# Substitutions in a minibinder against an OmpR/PhoB-type domain

The surface this binder covers runs from a helical face of the target, with several basic side chains and an exposed tyrosine, onto neighboring strands and a loop carrying another tyrosine. The target is an OmpR/PhoB-type domain-containing protein, and the 76-residue minibinder meets it with two helices. All structures and changes in binding here come from computational prediction, not from laboratory measurement.

Target sequence: MAVVMDETTTSLVFARWTLHGDGRLTGVEADIQLAPKEGHVLRLLLASGGALMTKDRLLELAWPRGEVADESLTRCIYSLRKHLRADKGFIKTIYGKGYRFTCPVRTGDQPRAVAHVCAVCGQASNVQS

Starting binder: SPEEERDARRSFLGLLGLIIRDIEEDAEAVERAVRSGSSEETIEKLAGDLSNDVADLIQGVESNVKARARARAAAQ

In silico complex, binder last:
């Protein structure tokens, strides 16, 4: 799993929060560097489009080598909720199954910075929609 | 190893304690919101936070119990 260092193309925005590509989580009065697994789990939840992310799927994706204590995911969720403070309810526990992210999510503001469509082929050469 | 299992159990109990503390805080927040006449929206949000923390506690305990049972069966 490669570490992505392109903060502008991988940012995810939800409500007043931004998860940057380097694992930094920023909000109105918050600027937090997430631990690597915390950042990875949050990104998986944000990318899910509000779908149920099962415990097994999160463990498989975030801990691909399978070396994980039973508490590892629970501890990540606990920490993420602490970081989100009053917005901790954005991460909803679906008892017996896993978690859902309940707030709409969008990609960062790449179109304002560098987005364009190639005039020759019509494909977005520097934009991901 | 017995020491690794002891350490893992201690770490898990520590996590349970943190979640229980959050449950206590969430319950107090609900009580204060009711006493102060907060909006129904605010009270429901706080109750939802409490519900999430309780669900996390229960889910965590069940997962740990199942993992111990699997480890015991595999060792036999």
């Amino acid at each position: 799993m490669a570490v992505v260092m392109d903060e502008t193309t991988t940012s995810l925005v939800f409500a007043r929060w931004t998860l940057h590509g380097d694992g930094r989580l920023t909000g109105v009065e918050a600027d937090i560097q997430l631990a690597p697994k915390e950042g990875h789990v949050l990104r998986l939840l944000l990318a899910s489009g509000g779908a149920l992310m099962t415990k097994d799927r999160l463990l498989e994706l975030a801990w691909p080598r399978g070396e994980v204590a039973d508490e590892s995911l629970t501890r990540c969720i606990y920490s993420l909720r602490k970081h989100l403070r009053a917005d901790k309810g954005f991460i909803k526990t679906i008892y017996g199954k896993g978690y859902r992210f309940t707030c709409p999510v969008r990609t960062g503001d790449q179109p304002r910075a560098v987005a364009h469509v190639c005039a020759v082929c019509g494909q977005a050469s520097n934009v991901q929609s | 190893s017995p020491e690794e299992e002891r350490d893992a159990r201690r770490s898990f109990l520590g996590l349970l304690g943190l979640i229980i503390r959050d449950i206590e805080e969430d319950a107090e927040a609900v009580e204060r919101a009711v006493r102060s006449g907060s909006s129904e929206e605010t009270i429901e949000k706080l109750a939802g936070d409490l519900s999430n923390d309780v669900a996390d506690l229960i889910q965590g305990v069940e997962s740990n119990v199942k993992a111990r049972a699997r480890a015991r069966a595999a060792a036999q």

Every substitution is in the binder. Each mutant is made from, and compared with, the best design so far, beginning with the starting binder.

## 1. Mutant L15->Y

What happens when a leucine in helix 1 becomes tyrosine?

Prediction: The substitution is predicted to be neutral and is not kept. Binder L15 lies against target E71, T74, R75 and Y78, and tyrosine keeps all but E71. New contacts elsewhere, including hydrogen bonds from binder D22 to target Y78 and binder N64 to target E71, may offset that loss.

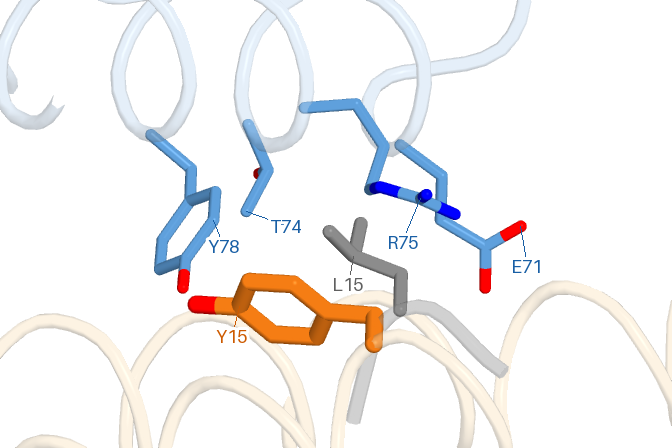
L15->Y beside target E71, T74, R75 and Y78, with the old side chain gray, the new one orange and target residues blue. Here and below, any dashes link polar atoms that lie close in one sampled model; the text counts only contacts that most of the models share.

## 2. Mutant Q59->R

How does arginine fare in place of this helix 2 glutamine?

Prediction: It is computed to be strongly unfavorable. Binder Q59 rests against target K55 and hydrogen-bonds to target Y99 and the G96 backbone. The mutant cannot be placed reliably, so its contacts are unknown, though a positive charge near target K55 is a plausible liability.

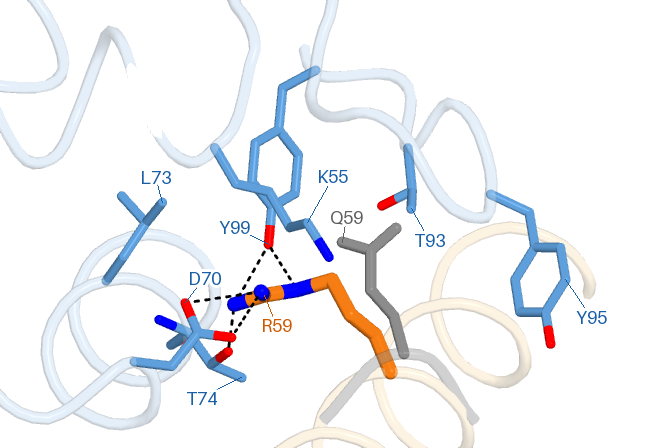
Q59->R with target K55, T93, Y95 and Y99.

## 3. Mutant L18->V

What follows from shortening this helix 1 leucine to valine?

Prediction: The modelled interface deteriorates. Both side chains touch target Y78, so no lost partner explains the result. Valine, shorter and branched near the backbone, may cover the ring less well or suit the helix less.

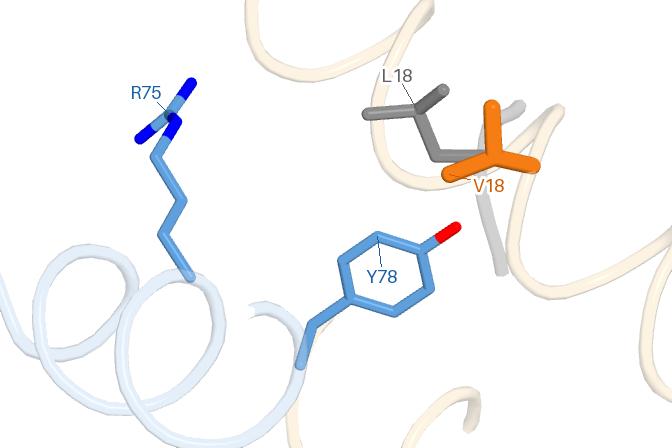
L18->V with target R75 and Y78.

## 4. Mutant L15->H/L18->Y/I19->L

What do these three helix 1 substitutions do together?

Prediction: They are predicted to impair binding. Binder H15 keeps target T74 and R75 but loses E71 and Y78. Binder Y18 still meets target Y78, which L19 only grazes, much as isoleucine does. Poorer nonpolar coverage at position 15 is a possible cause, but the effects are not separated here.

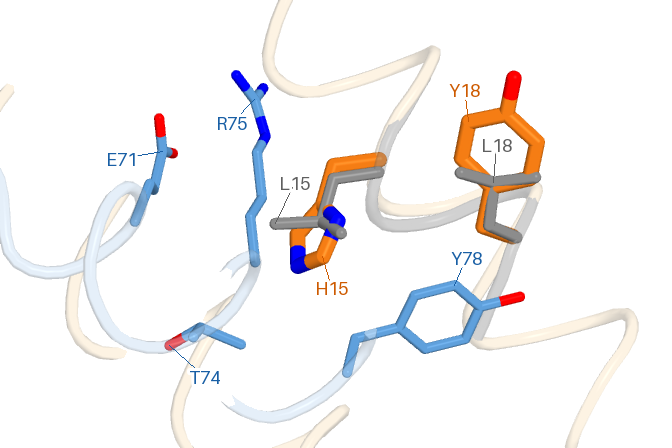
L15->H/L18->Y with target E71, T74, R75 and Y78.

## 5. Mutant D7->A/A55->I/G60->A

How does the binder respond to two new alanines and an isoleucine?

Prediction: The modelled interface improves, and this becomes the best design so far. In helix 2, binder A55 touches target T93, whereas isoleucine also reaches Y95, whose ring suits a larger nonpolar neighbor. Position 7 in helix 1 has no lasting target contact, and position 60 only brushes target T74 before and after. Added packing may help, as may replacing a flexible glycine within helix 2, but no single substitution can take the credit.

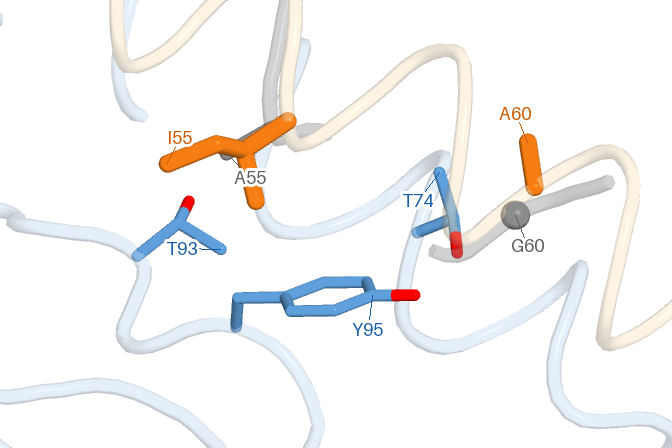
A55->I/G60->A with target T74, T93 and Y95.

## 6. Mutant S11->N/I55->Y/Q59->W

What comes of an asparagine in helix 1 and two aromatics in helix 2?

Prediction: The combination is predicted to be deleterious. Binder N11 keeps the backbone hydrogen bond to target R75 but loses serine's side-chain bonds to target E71 and R75. Binder Y55 retains target T93 and Y95. Binder W59 spreads over target K55, T93 and G96 through Y99, giving up glutamine's Y95 contact and G96 backbone bond. The wider packing may not repay the lost hydrogen bonds.

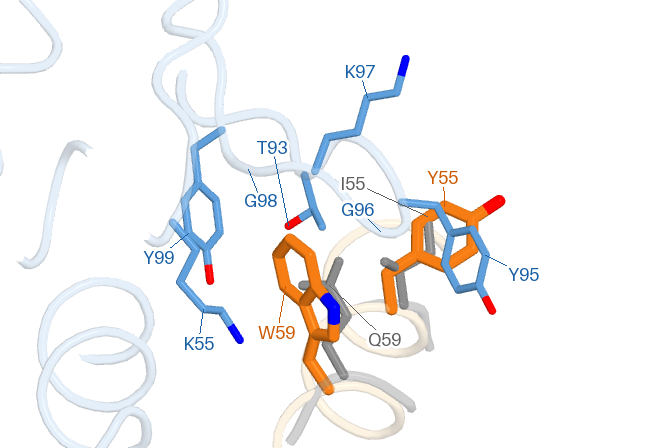
I55->Y/Q59->W with target K55, T93, Y95, G96 and Y99.

## 7. Mutant D56->V

What if this helix 2 aspartate becomes nonpolar?

Prediction: Valine is computed to be unfavorable. Binder D56 forms a salt bridge with target R81 and a hydrogen bond with target T93, while valine merely rests on T93. Binder N52 gains contacts with target K92 and T93, but these apparently cannot replace the carboxylate's two polar links.

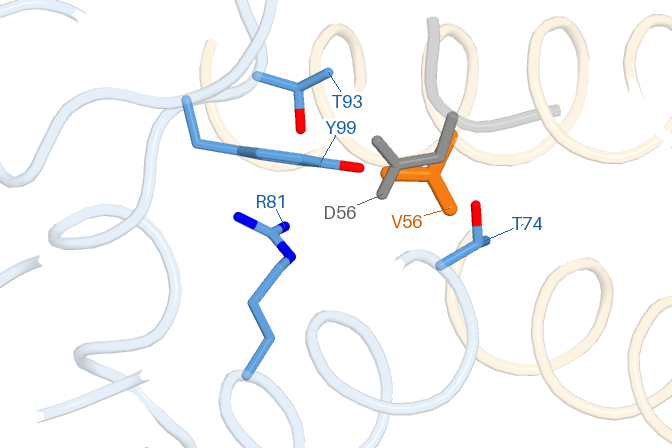
D56->V with target T74, R81, T93 and Y99.

## 8. Mutant L18->P/D56->S/Q59->G

What is the effect of introducing proline, serine and glycine across both helices?

Prediction: The modelled interface deteriorates. Binder P18 still touches target Y78. Binder S56 hydrogen-bonds to target R81 and T93 but offers no charge pair, and G59 loses hold of target Y95 and G96. Proline and glycine also tend to destabilize helices, so several causes are possible.

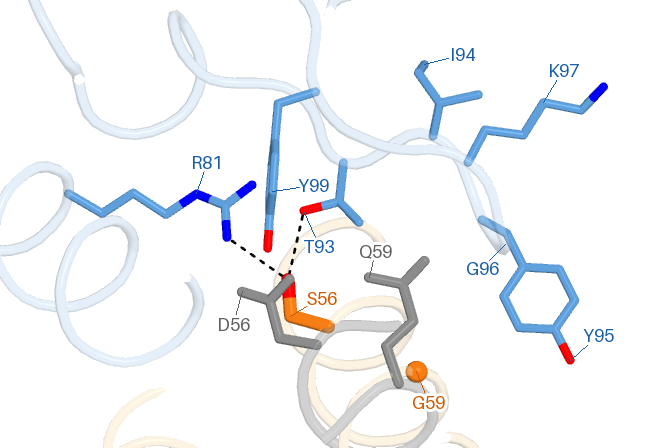
D56->S/Q59->G with target R81, T93, Y95 and G96.

## 9. Mutant L18->F/D56->I/Q59->P

How do phenylalanine, isoleucine and proline fare at those same positions?

Prediction: This set is predicted to impair binding severely. No reliable bound arrangement emerges, so the new contacts are unknown. Isoleucine cannot reproduce the salt bridge to target R81, and proline may distort helix 2 where glutamine meets target Y95 and G96. The effect of binder F18 on packing with target Y78 is unresolved.

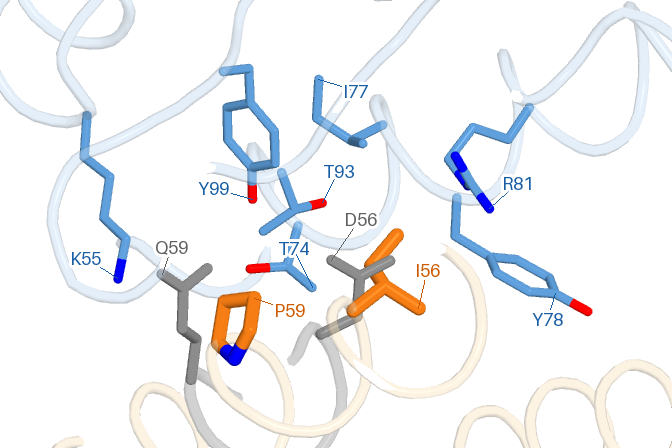
D56->I/Q59->P with target K55, R81, T93 and Y99.

## 10. Mutant D26->R

What does reversing this charge in helix 1 do?

Prediction: The reversal is predicted to be strongly deleterious. Binder D26 pairs with target K88, and arginine puts a positive charge beside that lysine instead. Trading attraction for repulsion probably explains the result, even though binder D53 gains a salt bridge to the same lysine.

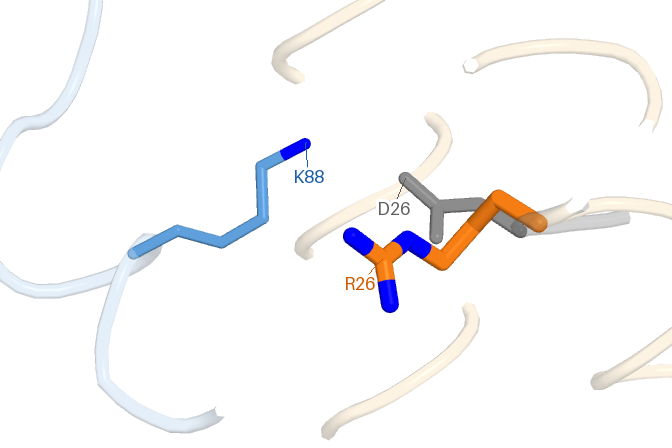
D26->R with target K88.

## 11. Mutant N52->S

How does a smaller polar residue perform at this helix 2 position?

Prediction: Serine is computed to be unfavorable. Binder N52 lies against target R81 and hydrogen-bonds to the backbone of target I91 and T93. Serine hardly reaches them, suggesting that this strand calls for the length and bonding groups of an amide.

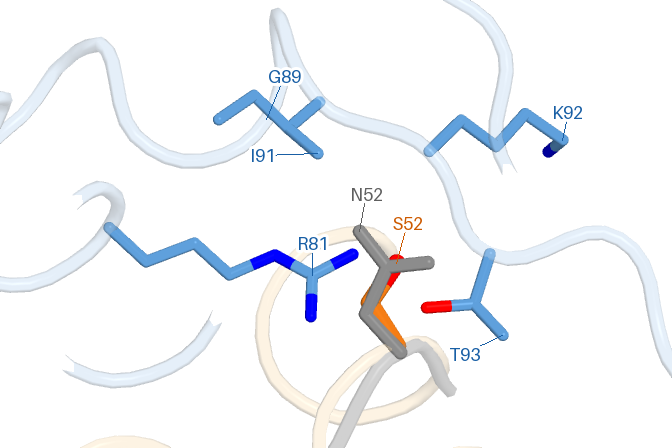
N52->S with target R81, I91, K92 and T93.

## 12. Mutant L18->N/K45->M/I55->F

What results from a polar residue in helix 1 and two nonpolar replacements in helix 2?

Prediction: Together they are predicted to impair binding. Binder N18 still contacts target Y78, and F55 keeps target T93 and Y95. Methionine loses the hydrogen bond from binder K45 to the target A86 backbone. That is the clearest loss, although the other substitutions could also contribute.

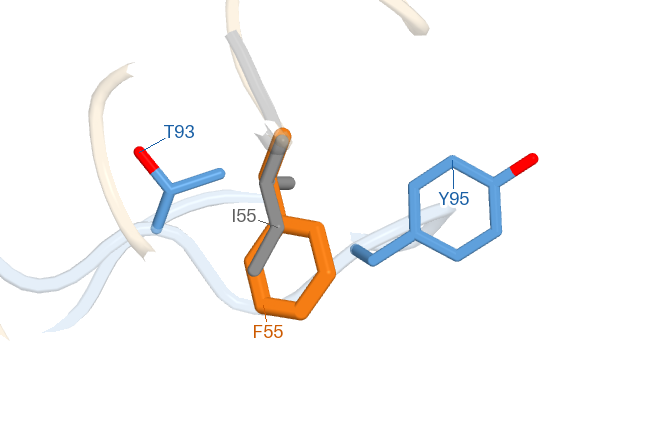
I55->F with target T93 and Y95.

## 13. Mutant S11->A/D49->F/Q59->E

What if helix 1 loses a hydroxyl while helix 2 loses one acid and gains another?

Prediction: The modelled interface deteriorates sharply. Binder A11 loses the side-chain hydrogen bonds to target E71 and R75, keeping only the backbone bond to R75. Yet binder F49 keeps target K88 and adds G89, while E59 retains glutamine's contacts and adds a salt bridge to target K55. Losing the hydroxyl, or the acid near target K88, may matter, but the contacts do not readily explain so large a decline.

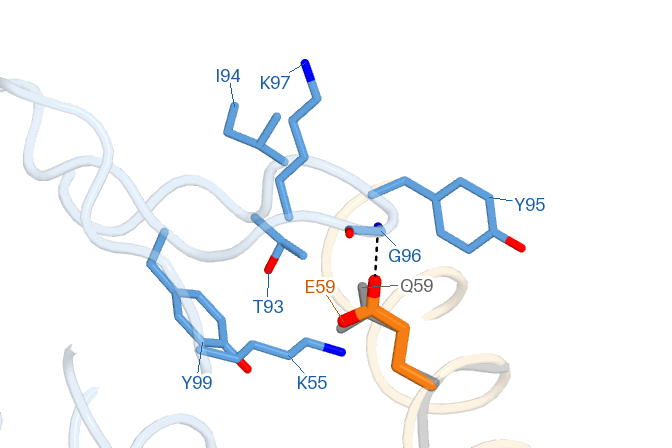
Q59->E with target K55, Y95 and G96, the old binder overlaid on the new pose.

## 14. Mutant L15->I

Does exchanging leucine for its isomer matter here in helix 1?

Prediction: The exchange is predicted to be deleterious. In the best design so far, binder L15 contacts target E71, T74 and R75, and isoleucine trades T74 for Y78. Both side chains are nonpolar and equal in size, so shape is the likely difference. The tyrosine predicted to be neutral in mutant 1 keeps target T74.

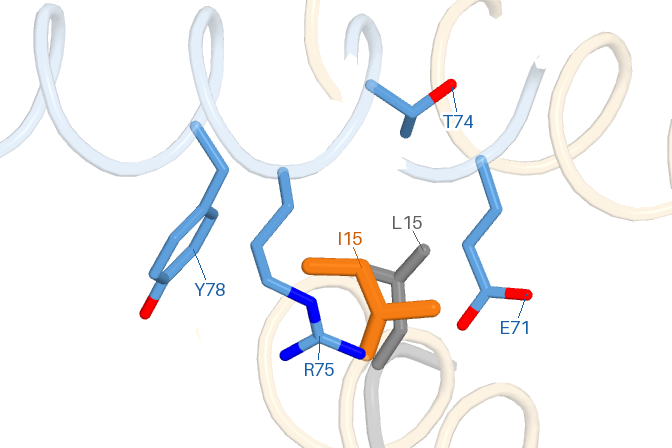
L15->I with target E71, T74, R75 and Y78.

## 15. Mutant Q59->Y

What does tyrosine do in place of the helix 2 glutamine?

Prediction: It is computed to be unfavorable. Binder Y59 lies against target K55, T93 and Y99 and hydrogen-bonds to the target backbone at I94, G96, K97 and G98. However, it leaves target Y95, and binder E62 swaps its hydrogen bond with Y95 for a salt bridge to target K55. A looser hold on that loop tyrosine may outweigh the added contacts.

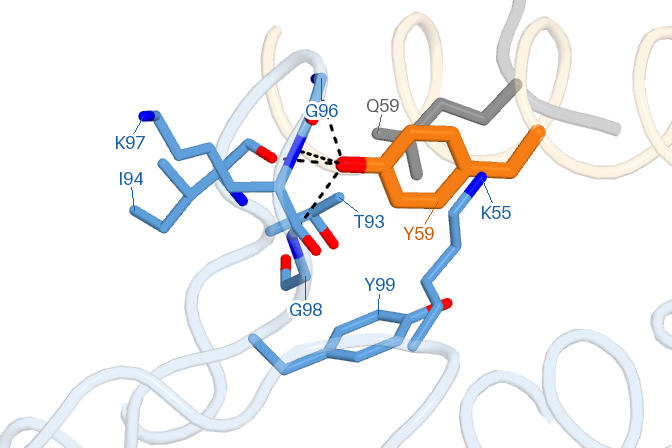
Q59->Y with target K55, T93, I94 and G96 through Y99.

## 16. Mutant I19->L

What happens when this helix 1 substitution from mutant 4 is made alone?

Prediction: It is predicted to be beneficial and is carried forward. Both residues only skim target T74 and Y78, so the contacts do not explain the gain. Leucine's greater preference for helices might. The result suggests that the trouble in mutant 4 lies with its other substitutions.

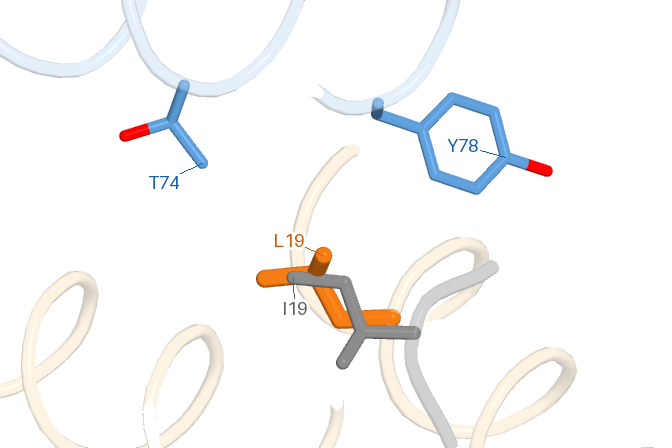
I19->L with target T74 and Y78.

## 17. Mutant D22->S

How does serine compare with aspartate at this helix 1 position?

Prediction: Serine is predicted to improve binding and joins the best design so far. Binder D22 rests on target Y78 and pairs with target K82, whereas serine only brushes Y78 and K88. Elsewhere, binder D53 gains a salt bridge to target K88 and binder D56 settles against target T93, while binder I58 leaves target Y95. Target K82 has a partner in binder E25, so the aspartate may be dispensable, and its removal may let the helices sit better.

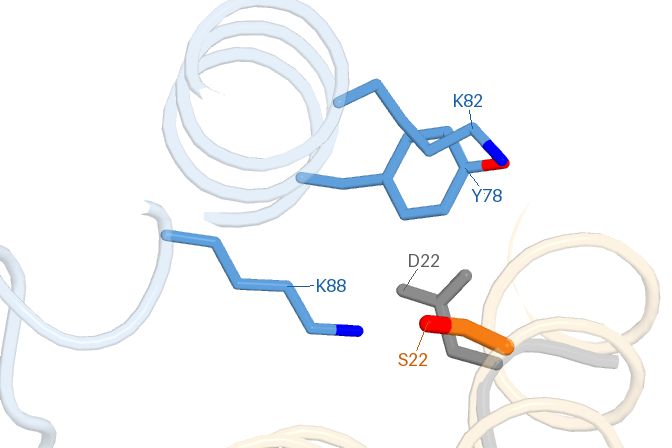
D22->S with target Y78, K82 and K88.

## 18. Mutant S11->Y/S22->W/K45->N

What follows when two helix 1 serines become aromatic and a helix 2 lysine becomes asparagine?

Prediction: The combination is computed to be strongly unfavorable. Binder Y11 lies against target E71 and R75 and still hydrogen-bonds to R75, while W22 covers target Y78, K82 and K88. Binder N45 loses the bond to the target A86 backbone, and the salt bridges from binder E25 and D53 to target K82 and K88 disappear. Tryptophan may crowd out those pairs, but it is not tested alone.

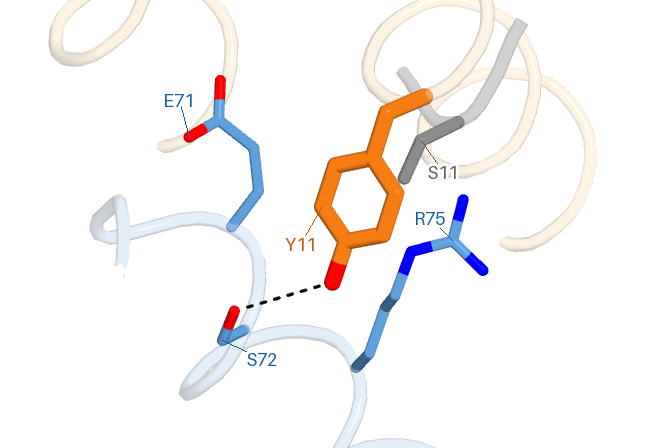
S11->Y with target E71, S72 and R75.

## 19. Mutant S63->H

What does histidine change at this helix 2 serine?

Prediction: It is predicted to be neutral, and serine stays. The hydrogen bond from binder S63 to target D70 gives way to packing against the same residue, apparently an even trade.

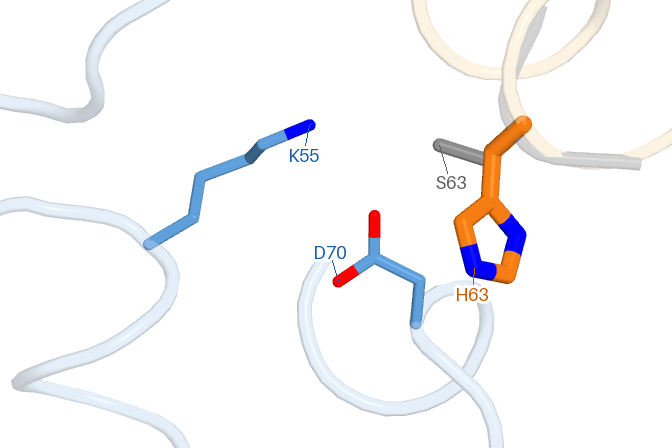
S63->H with target K55 and D70.

## The resulting design

The best design overall carries D7->A/I19->L/D22->S/A55->I/G60->A, from mutants 5, 16 and 17. Its modelled interface is much improved over the start and is predicted with confidence.

Final binder: SPEEERAARRSFLGLLGLLIRSIEEDAEAVERAVRSGSSEETIEKLAGDLSNDVIDLIQAVESNVKARARARAAAQ

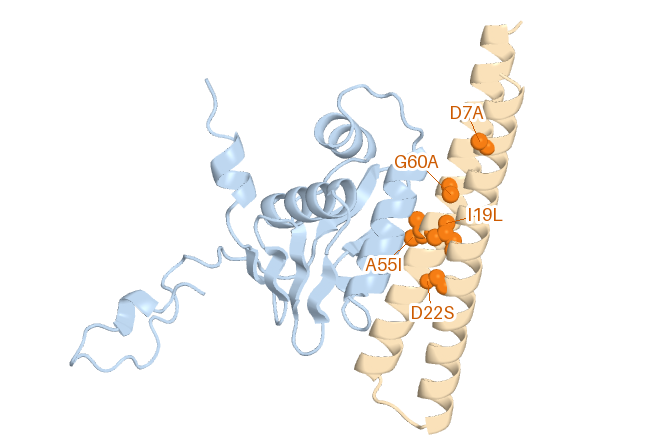
The whole final complex, with the target pale blue, the binder pale orange and side chains that differ from the start as orange spheres.

## What this target wants from a binder

Along binder helix 1, the predictions favor leucines at 15 and 18 against the target helix bearing E71, T74, R75 and Y78, although tyrosine is tolerated at 15. Leucine at 19 and serine at 22 are preferred despite little direct contact. Binder S11 hydrogen-bonds to target R75, but its replacements are tested only in combinations.

The target's basic residues are matched by acids: binder D26 and D53 for target K88, binder D56 for target R81, and binder E25 for target K82. Single substitutions support D26 and D56 most directly.

Along helix 2, the predictions favor the amides N52 and Q59, which hydrogen-bond to the target backbone. Binder I55 spans target T93 and Y95, binder E62 also holds Y95, and binder K45 reaches the target A86 backbone, though their separate contributions are untested.

The predictions disfavor arginine at binder positions 26 and 59, tyrosine at 59, serine at 52, valine at 56, and the beta-branched replacements tried at 15 and 18. Proline in either helix and several bulky additions at once also look risky. Against this surface, they favor matched charges and well-placed hydrogen bonds over simply touching more residues.